Nanobody variants against a Paenibacillus Cro/C1-type protein

The target is a Cro/C1-type helix-turn-helix DNA-binding protein from Paenibacillus.

Target sequence: MFVKERSRFGIFIDCHGIKQEKIREISKVSRETISRVCKNRDYMPAGKTMKALVAATRMLTGKQVKSDDFWM

Starting nanobody, numbered sequentially along the chain: EVQVVESGGGLVQPGGSLRLSCAASGFSFGSRLTLLGWYRQAPGNQHERVAIILSDGSTEYPDSVKGRFTISRDNAKNTGYLQMNSLKSEDTAVYYCATLVRDASGDVTPYWGQGTQVTVSS

All structures and binding outcomes here are computed predictions, and none has been measured.

Round 1. For predicted binding to the target, Val108Leu in the binder's CDR3 is beneficial. Leucine keeps valine's packing against target Ser27 and Ala52, and its extra carbon may fill the site better. Elsewhere, binder Arg102 gains a hydrogen bond to the backbone of target Ile26, the backbone of binder Ser105 gains one to target Lys48, and binder Pro110 loses its packing against target Ala55. This variant becomes the reference, the design on which further changes are made and judged.

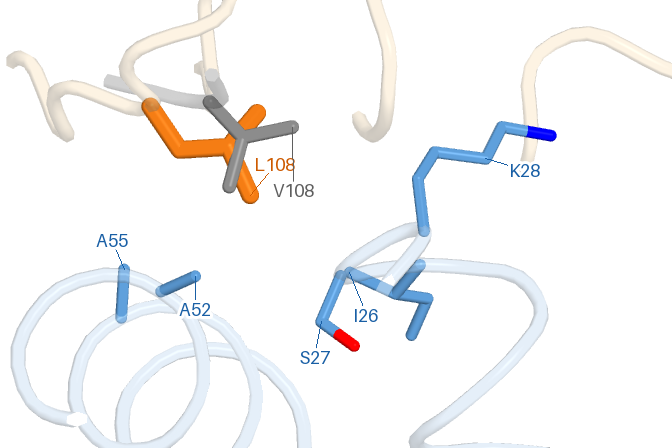
Val108Leu near target Ser27 and Ala52, with the old side chain gray, the new one orange and target residues blue. In every panel, a dashed line is a polar contact in that particular model; only those that persist from model to model count as bonds in the text.

Round 2. For the Leu108Trp variant, the interface is predicted to bind far worse. Leucine rests against target Ser27 and Ala52, but with tryptophan the binder cannot be placed reliably. The indole is probably too bulky for this site. Leu108 stays.

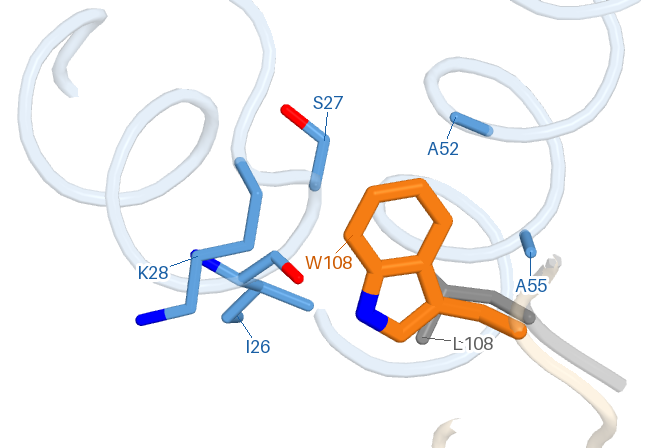
Leu108Trp beside target Ile26, Ser27, Lys28, Ala52 and Ala55.

Round 3. Computed for Arg32Ser and Thr34Ile in CDR1, together with Arg102Gln in CDR3: tighter binding. Position 32 has no steady target contact before or after. Ile34 meets target Ile26 as threonine does, but with a wholly nonpolar side chain. Gln102 gives up arginine's hydrogen bond to the target backbone and only grazes target Lys28, though it removes a positive charge near that lysine. This round alone cannot divide the credit, and all three changes enter the reference.

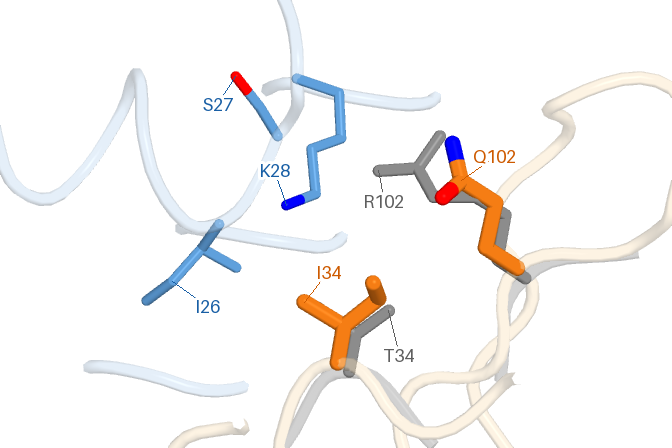
Arg102Gln and Thr34Ile with target Ile26, Ser27 and Lys28.

Round 4. The Asp56Glu variant shows essentially unchanged predicted binding. In CDR2, Asp56 lies near the like charge of target Glu25, whereas glutamate makes no steady contact. Any repulsion relieved appears to matter little, and the reference keeps aspartate.

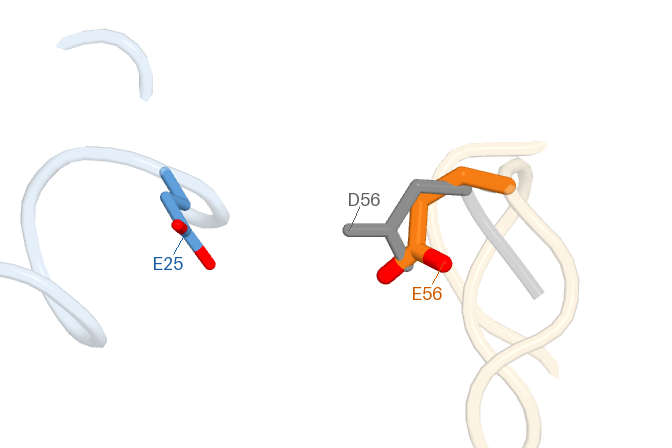
Asp56Glu and target Glu25.

Round 5. Per the model, binding after Leu35Phe, Ala98Phe and Leu108Tyr moves sharply downward from the reference. Before the changes, Leu35 in CDR1 and Ala98 in CDR3 both lie against target Met59, with Leu35 also reaching target Ile26 and Leu108 meeting target Ser27 and Ala52. Afterward, no dependable arrangement emerges. The rings may crowd these sites, but their effects cannot be separated here, and none is kept.

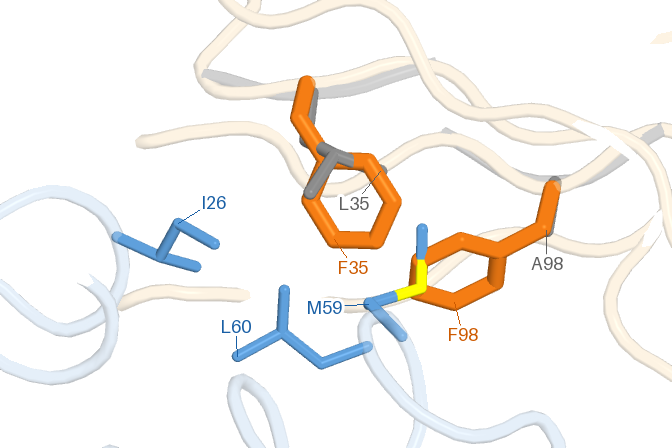
Leu35Phe and Ala98Phe, laid onto the earlier design's pose, with target Ile26, Met59 and Leu60.

Round 6. The Leu35Phe change alone seems to hurt predicted binding severely. Leucine's contacts with target Ile26 and Met59 give way to an uncertain placement of the binder. Since phenylalanine is also hydrophobic, the likely difficulty is its larger, flatter shape. Leu35 remains.

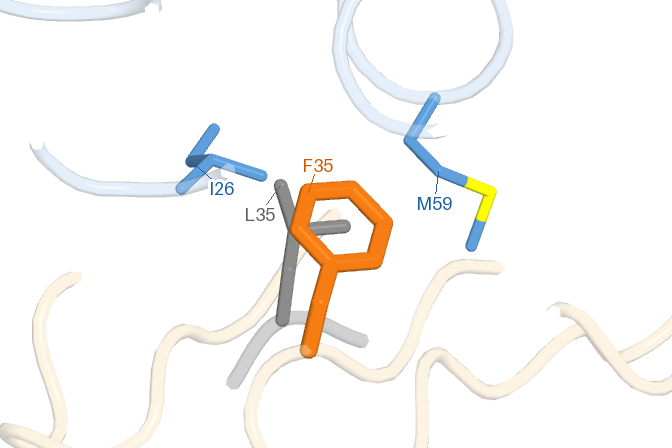
Leu35Phe with target Ile26 and Met59.

Round 7. For modelled binding, Pro110Phe in CDR3 is strongly detrimental. Proline only brushes target Ala55 and Met59, and with phenylalanine the complex has no trustworthy geometry. The aromatic ring may not fit against this target helix. The reference is unchanged.

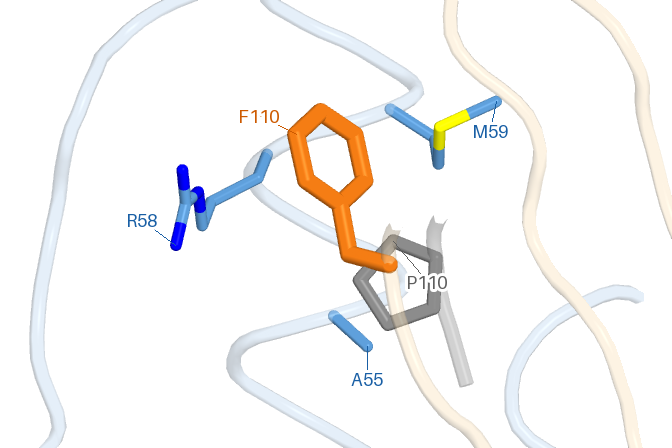
Pro110Phe beside target Ala55, Arg58 and Met59.

Round 8. For the Ile34Thr variant, the interface is predicted to bind worse. Isoleucine packs against target Ile26, while threonine here merely skims that residue and target Lys28. This reversal isolates one change from round 3 and suggests that the larger nonpolar surface contributes to that gain. Ile34 is retained.

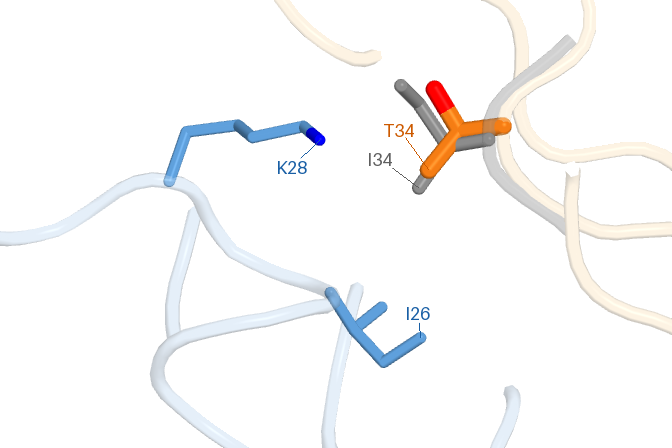
Ile34Thr with target Ile26 and Lys28.

Round 9. Computed for Leu35Gln: much weaker binding. Without leucine against target Ile26 and Met59, the binder has no well-defined position. A polar amide would probably shed water there without finding hydrogen bonds to compensate. With round 6, this suggests that both shape and hydrophobicity matter, and leucine stays.

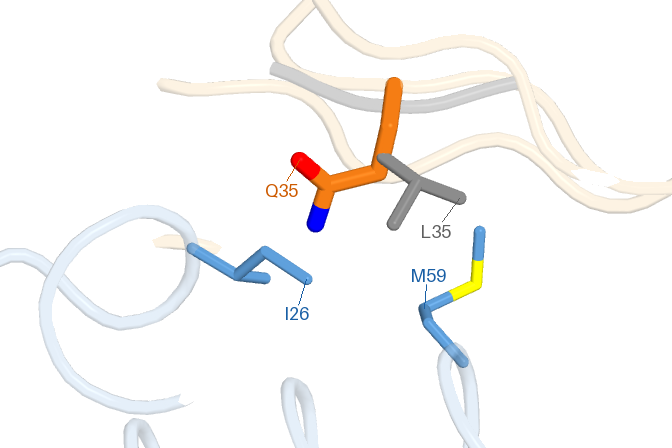
Leu35Gln with target Ile26 and Met59.

Round 10. The variant carrying Ile52Phe, Thr99Ile and Leu108Tyr shows far poorer predicted binding. In the reference, Ile52 in CDR2 lightly touches target Met59 and Leu60, Thr99 in CDR3 grazes the same methionine, and Leu108 meets target Ser27 and Ala52. The variant cannot be positioned with confidence and is set aside. Round 2 makes the ring at 108 a plausible cause, though tyrosine is not tested alone.

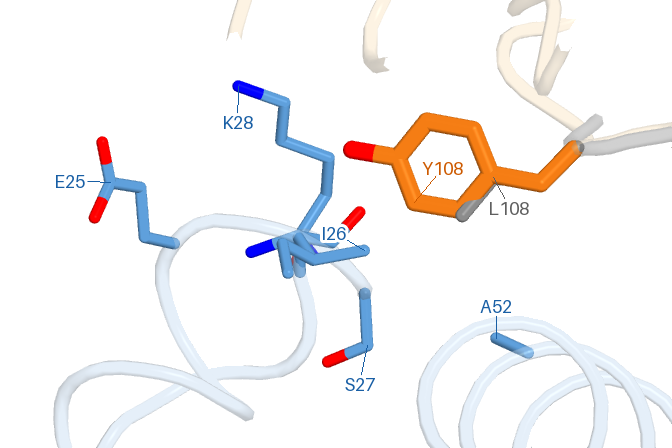
Leu108Tyr, laid onto the earlier design's pose, near target Ile26, Ser27 and Ala52.

Round 11. Per the model, binding after Leu35Ser, Asp56Glu and Pro110His falls far below the reference. No reliable complex remains to inspect. Serine is probably too small and polar to replace leucine against target Ile26 and Met59, and histidine brings an aromatic ring toward target Ala55. Asp56Glu is neutral alone, so suspicion falls on the other two. None is carried forward.

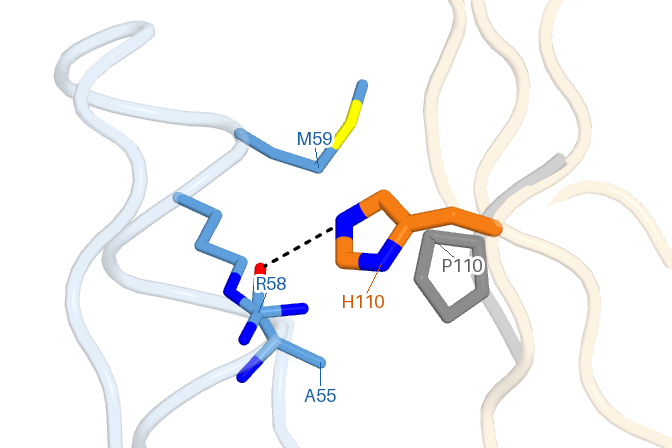
Pro110His beside target Ala55, Arg58 and Met59.

Round 12. Together, Ile34Thr, Leu54Tyr and Ser105Gly seem to hurt predicted binding. Thr34 still meets target Ile26, and Gly105 in CDR3, like serine, hardly reaches target Lys48. In CDR2, Tyr54 extends leucine's contact with target Ile26 to Lys22 and Leu60. Binder Ile52 also settles against target Leu60, and binder Asp56 moves clear of target Glu25. These contacts do not explain the decline, although Ile34Thr is unfavorable by itself. The reference stands.

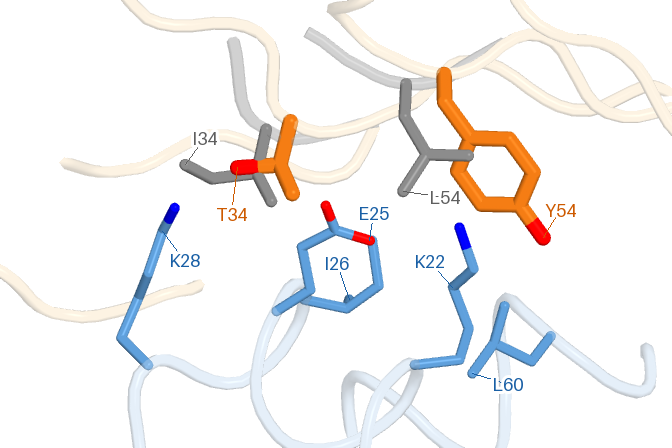
Leu54Tyr and Ile34Thr with target Lys22, Glu25, Ile26, Lys28 and Leu60.

Round 13. For predicted binding, the combination of Gln102Glu, Leu108Phe and Pro110Tyr is highly detrimental. Glutamate could in principle attract target Lys28, which Gln102 grazes, but the binder's placement is too uncertain to tell. Rings facing target Ala52 and Ala55 may obstruct CDR3, in keeping with rounds 2 and 7. All three changes are dropped.

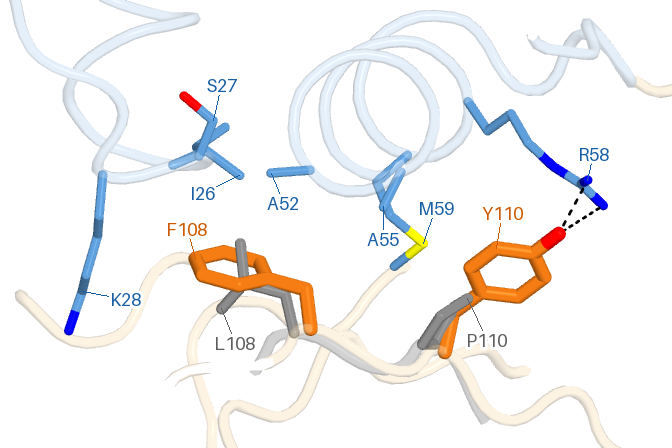
Leu108Phe and Pro110Tyr with target Ser27, Ala52, Ala55, Arg58 and Met59.

Round 14. The Ser105Glu variant shows about the same computed binding. Like serine, glutamate makes only glancing contact with target Lys48, forming no salt bridge despite its opposite charge. A backbone hydrogen bond appears from binder His47 to target Lys63, without evident benefit. Ser105 stays.

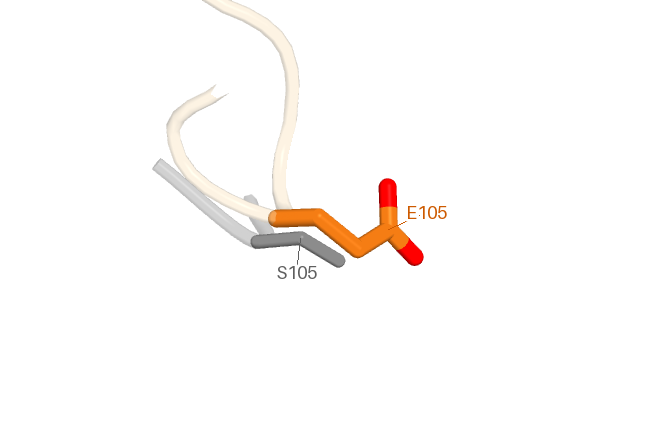
Ser105Glu, with no target residue near enough to be drawn.

Round 15. Per the model, binding after Leu35Asn, Leu54Asn and Pro110Val moves steeply downward. Both leucines cover target Ile26 in the reference, and the variant has no dependable binding geometry. Polar amides probably suit that nonpolar patch poorly, as in round 9. Valine's own effect near target Ala55 and Met59 cannot be read from this combination, which is not kept.

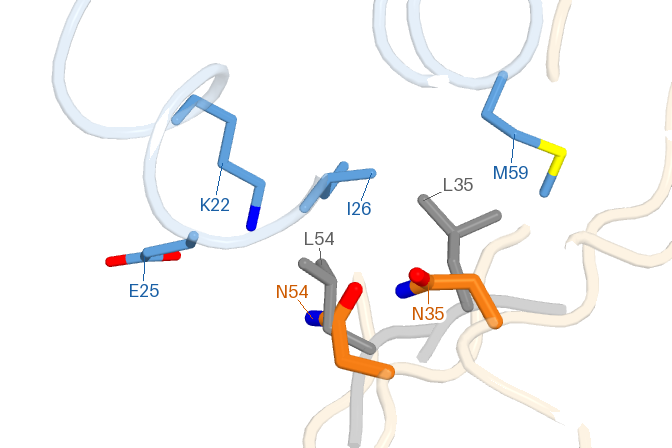
Leu35Asn and Leu54Asn with target Lys22, Glu25, Ile26 and Met59.

Round 16. The Pro110Ile change seems to help predicted binding. Where proline scarcely reaches target Ala55 and Met59, isoleucine packs against both and against target Arg58. Its compact, branched side chain appears to fill space along the helix face that phenylalanine cannot use. This variant becomes the reference.

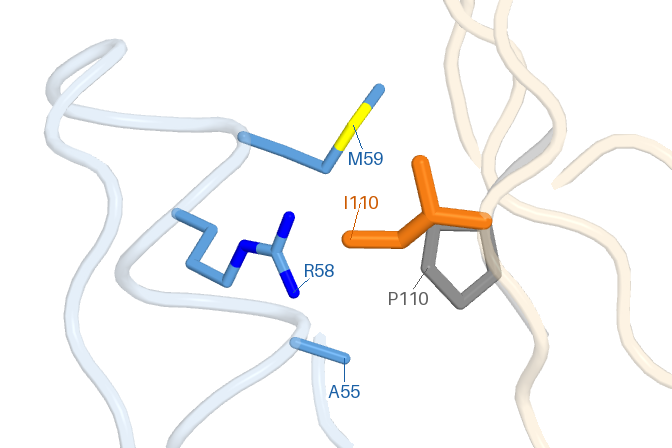
Pro110Ile beside target Ala55, Arg58 and Met59.

Round 17. For predicted binding, Ile52Asp is detrimental. Aspartate trades light contact with target Met59 and Leu60 for a salt bridge to target Lys22. In the binder's framework, Arg49 gains packing against target Leu60 but lies near the like charge of that lysine, and Gln46 loses its hydrogen bond to target Lys63. The repulsion, the lost bond and a charge beside nonpolar residues may together outweigh the bridge. Ile52 remains.

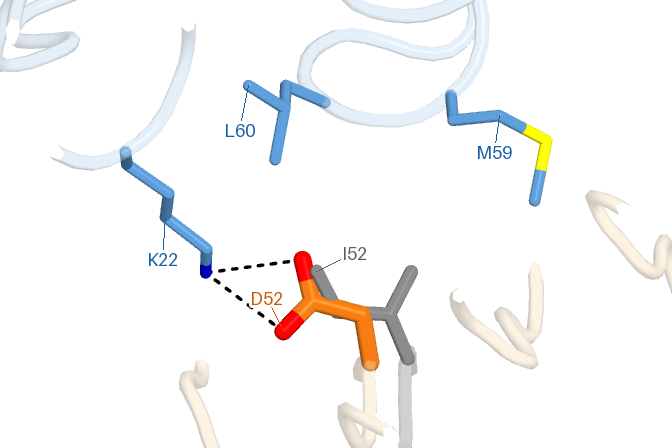
Ile52Asp with target Lys22, Met59 and Leu60.

Round 18. For the Ile110Met variant, the modelled interface binds worse. Both side chains lie against target Ala55, Arg58 and Met59, so the contacts do not account for the difference. Flexible methionine may lose more freedom on binding. Isoleucine is kept.

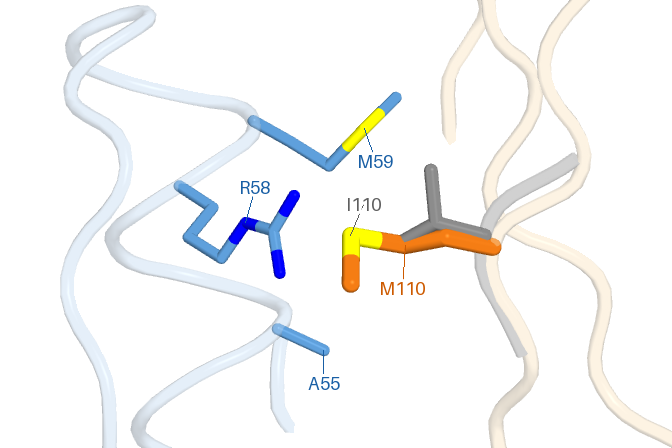
Ile110Met beside target Ala55, Arg58 and Met59.

Round 19. Computed for Glu60Tyr in CDR2: much weaker binding. Glutamate's salt bridge to target Lys22 becomes a hydrogen bond from neutral tyrosine. The loss suggests that charge pairing matters at this position, although the ring's bulk may also contribute. Glu60 stays.

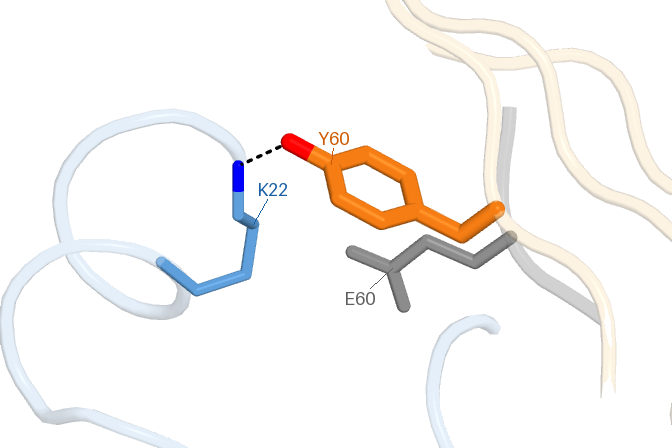
Glu60Tyr and target Lys22.

The best design overall is that of round 16, which carries Arg32Ser, Thr34Ile, Arg102Gln, Val108Leu and Pro110Ile. It is predicted to bind far better than the start, with a confidently modelled interface.

Final sequence: EVQVVESGGGLVQPGGSLRLSCAASGFSFGSSLILLGWYRQAPGNQHERVAIILSDGSTEYPDSVKGRFTISRDNAKNTGYLQMNSLKSEDTAVYYCATLVQDASGDLTIYWGQGTQVTVSS

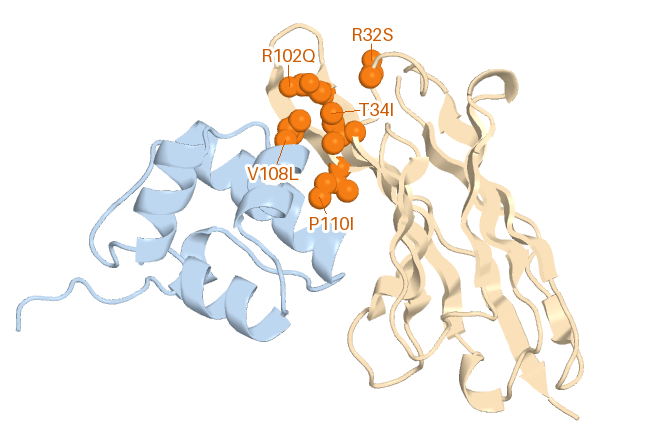
The whole final complex, with the target pale blue, the binder pale orange and side chains that differ from the start as orange spheres.

The predictions favor a binder that covers target Ile26, Met59 and their neighbors with medium-sized aliphatic side chains. Binder Leu35 spans those two residues, Ile34 adds cover on target Ile26, Leu108 meets target Ser27 and Ala52, and Ile110 lies along target Ala55, Arg58 and Met59. Binder Tyr39, Ala98 and Leu100 also surround that methionine, though none is varied alone.

Among polar contacts, the predictions favor an acidic side chain at binder position 60, paired with target Lys22. The salt bridge from binder Asp107 to target Lys48 and the framework hydrogen bonds from Tyr39, Gln46 and Arg49 are present but not directly tested, while glutamate at binder position 56 or 105 makes little difference. The changes to avoid in the binder are aromatic rings at 35, 108 and 110, polar side chains at 35, threonine at 34, aspartate at 52, tyrosine at 60 and methionine in place of Ile110.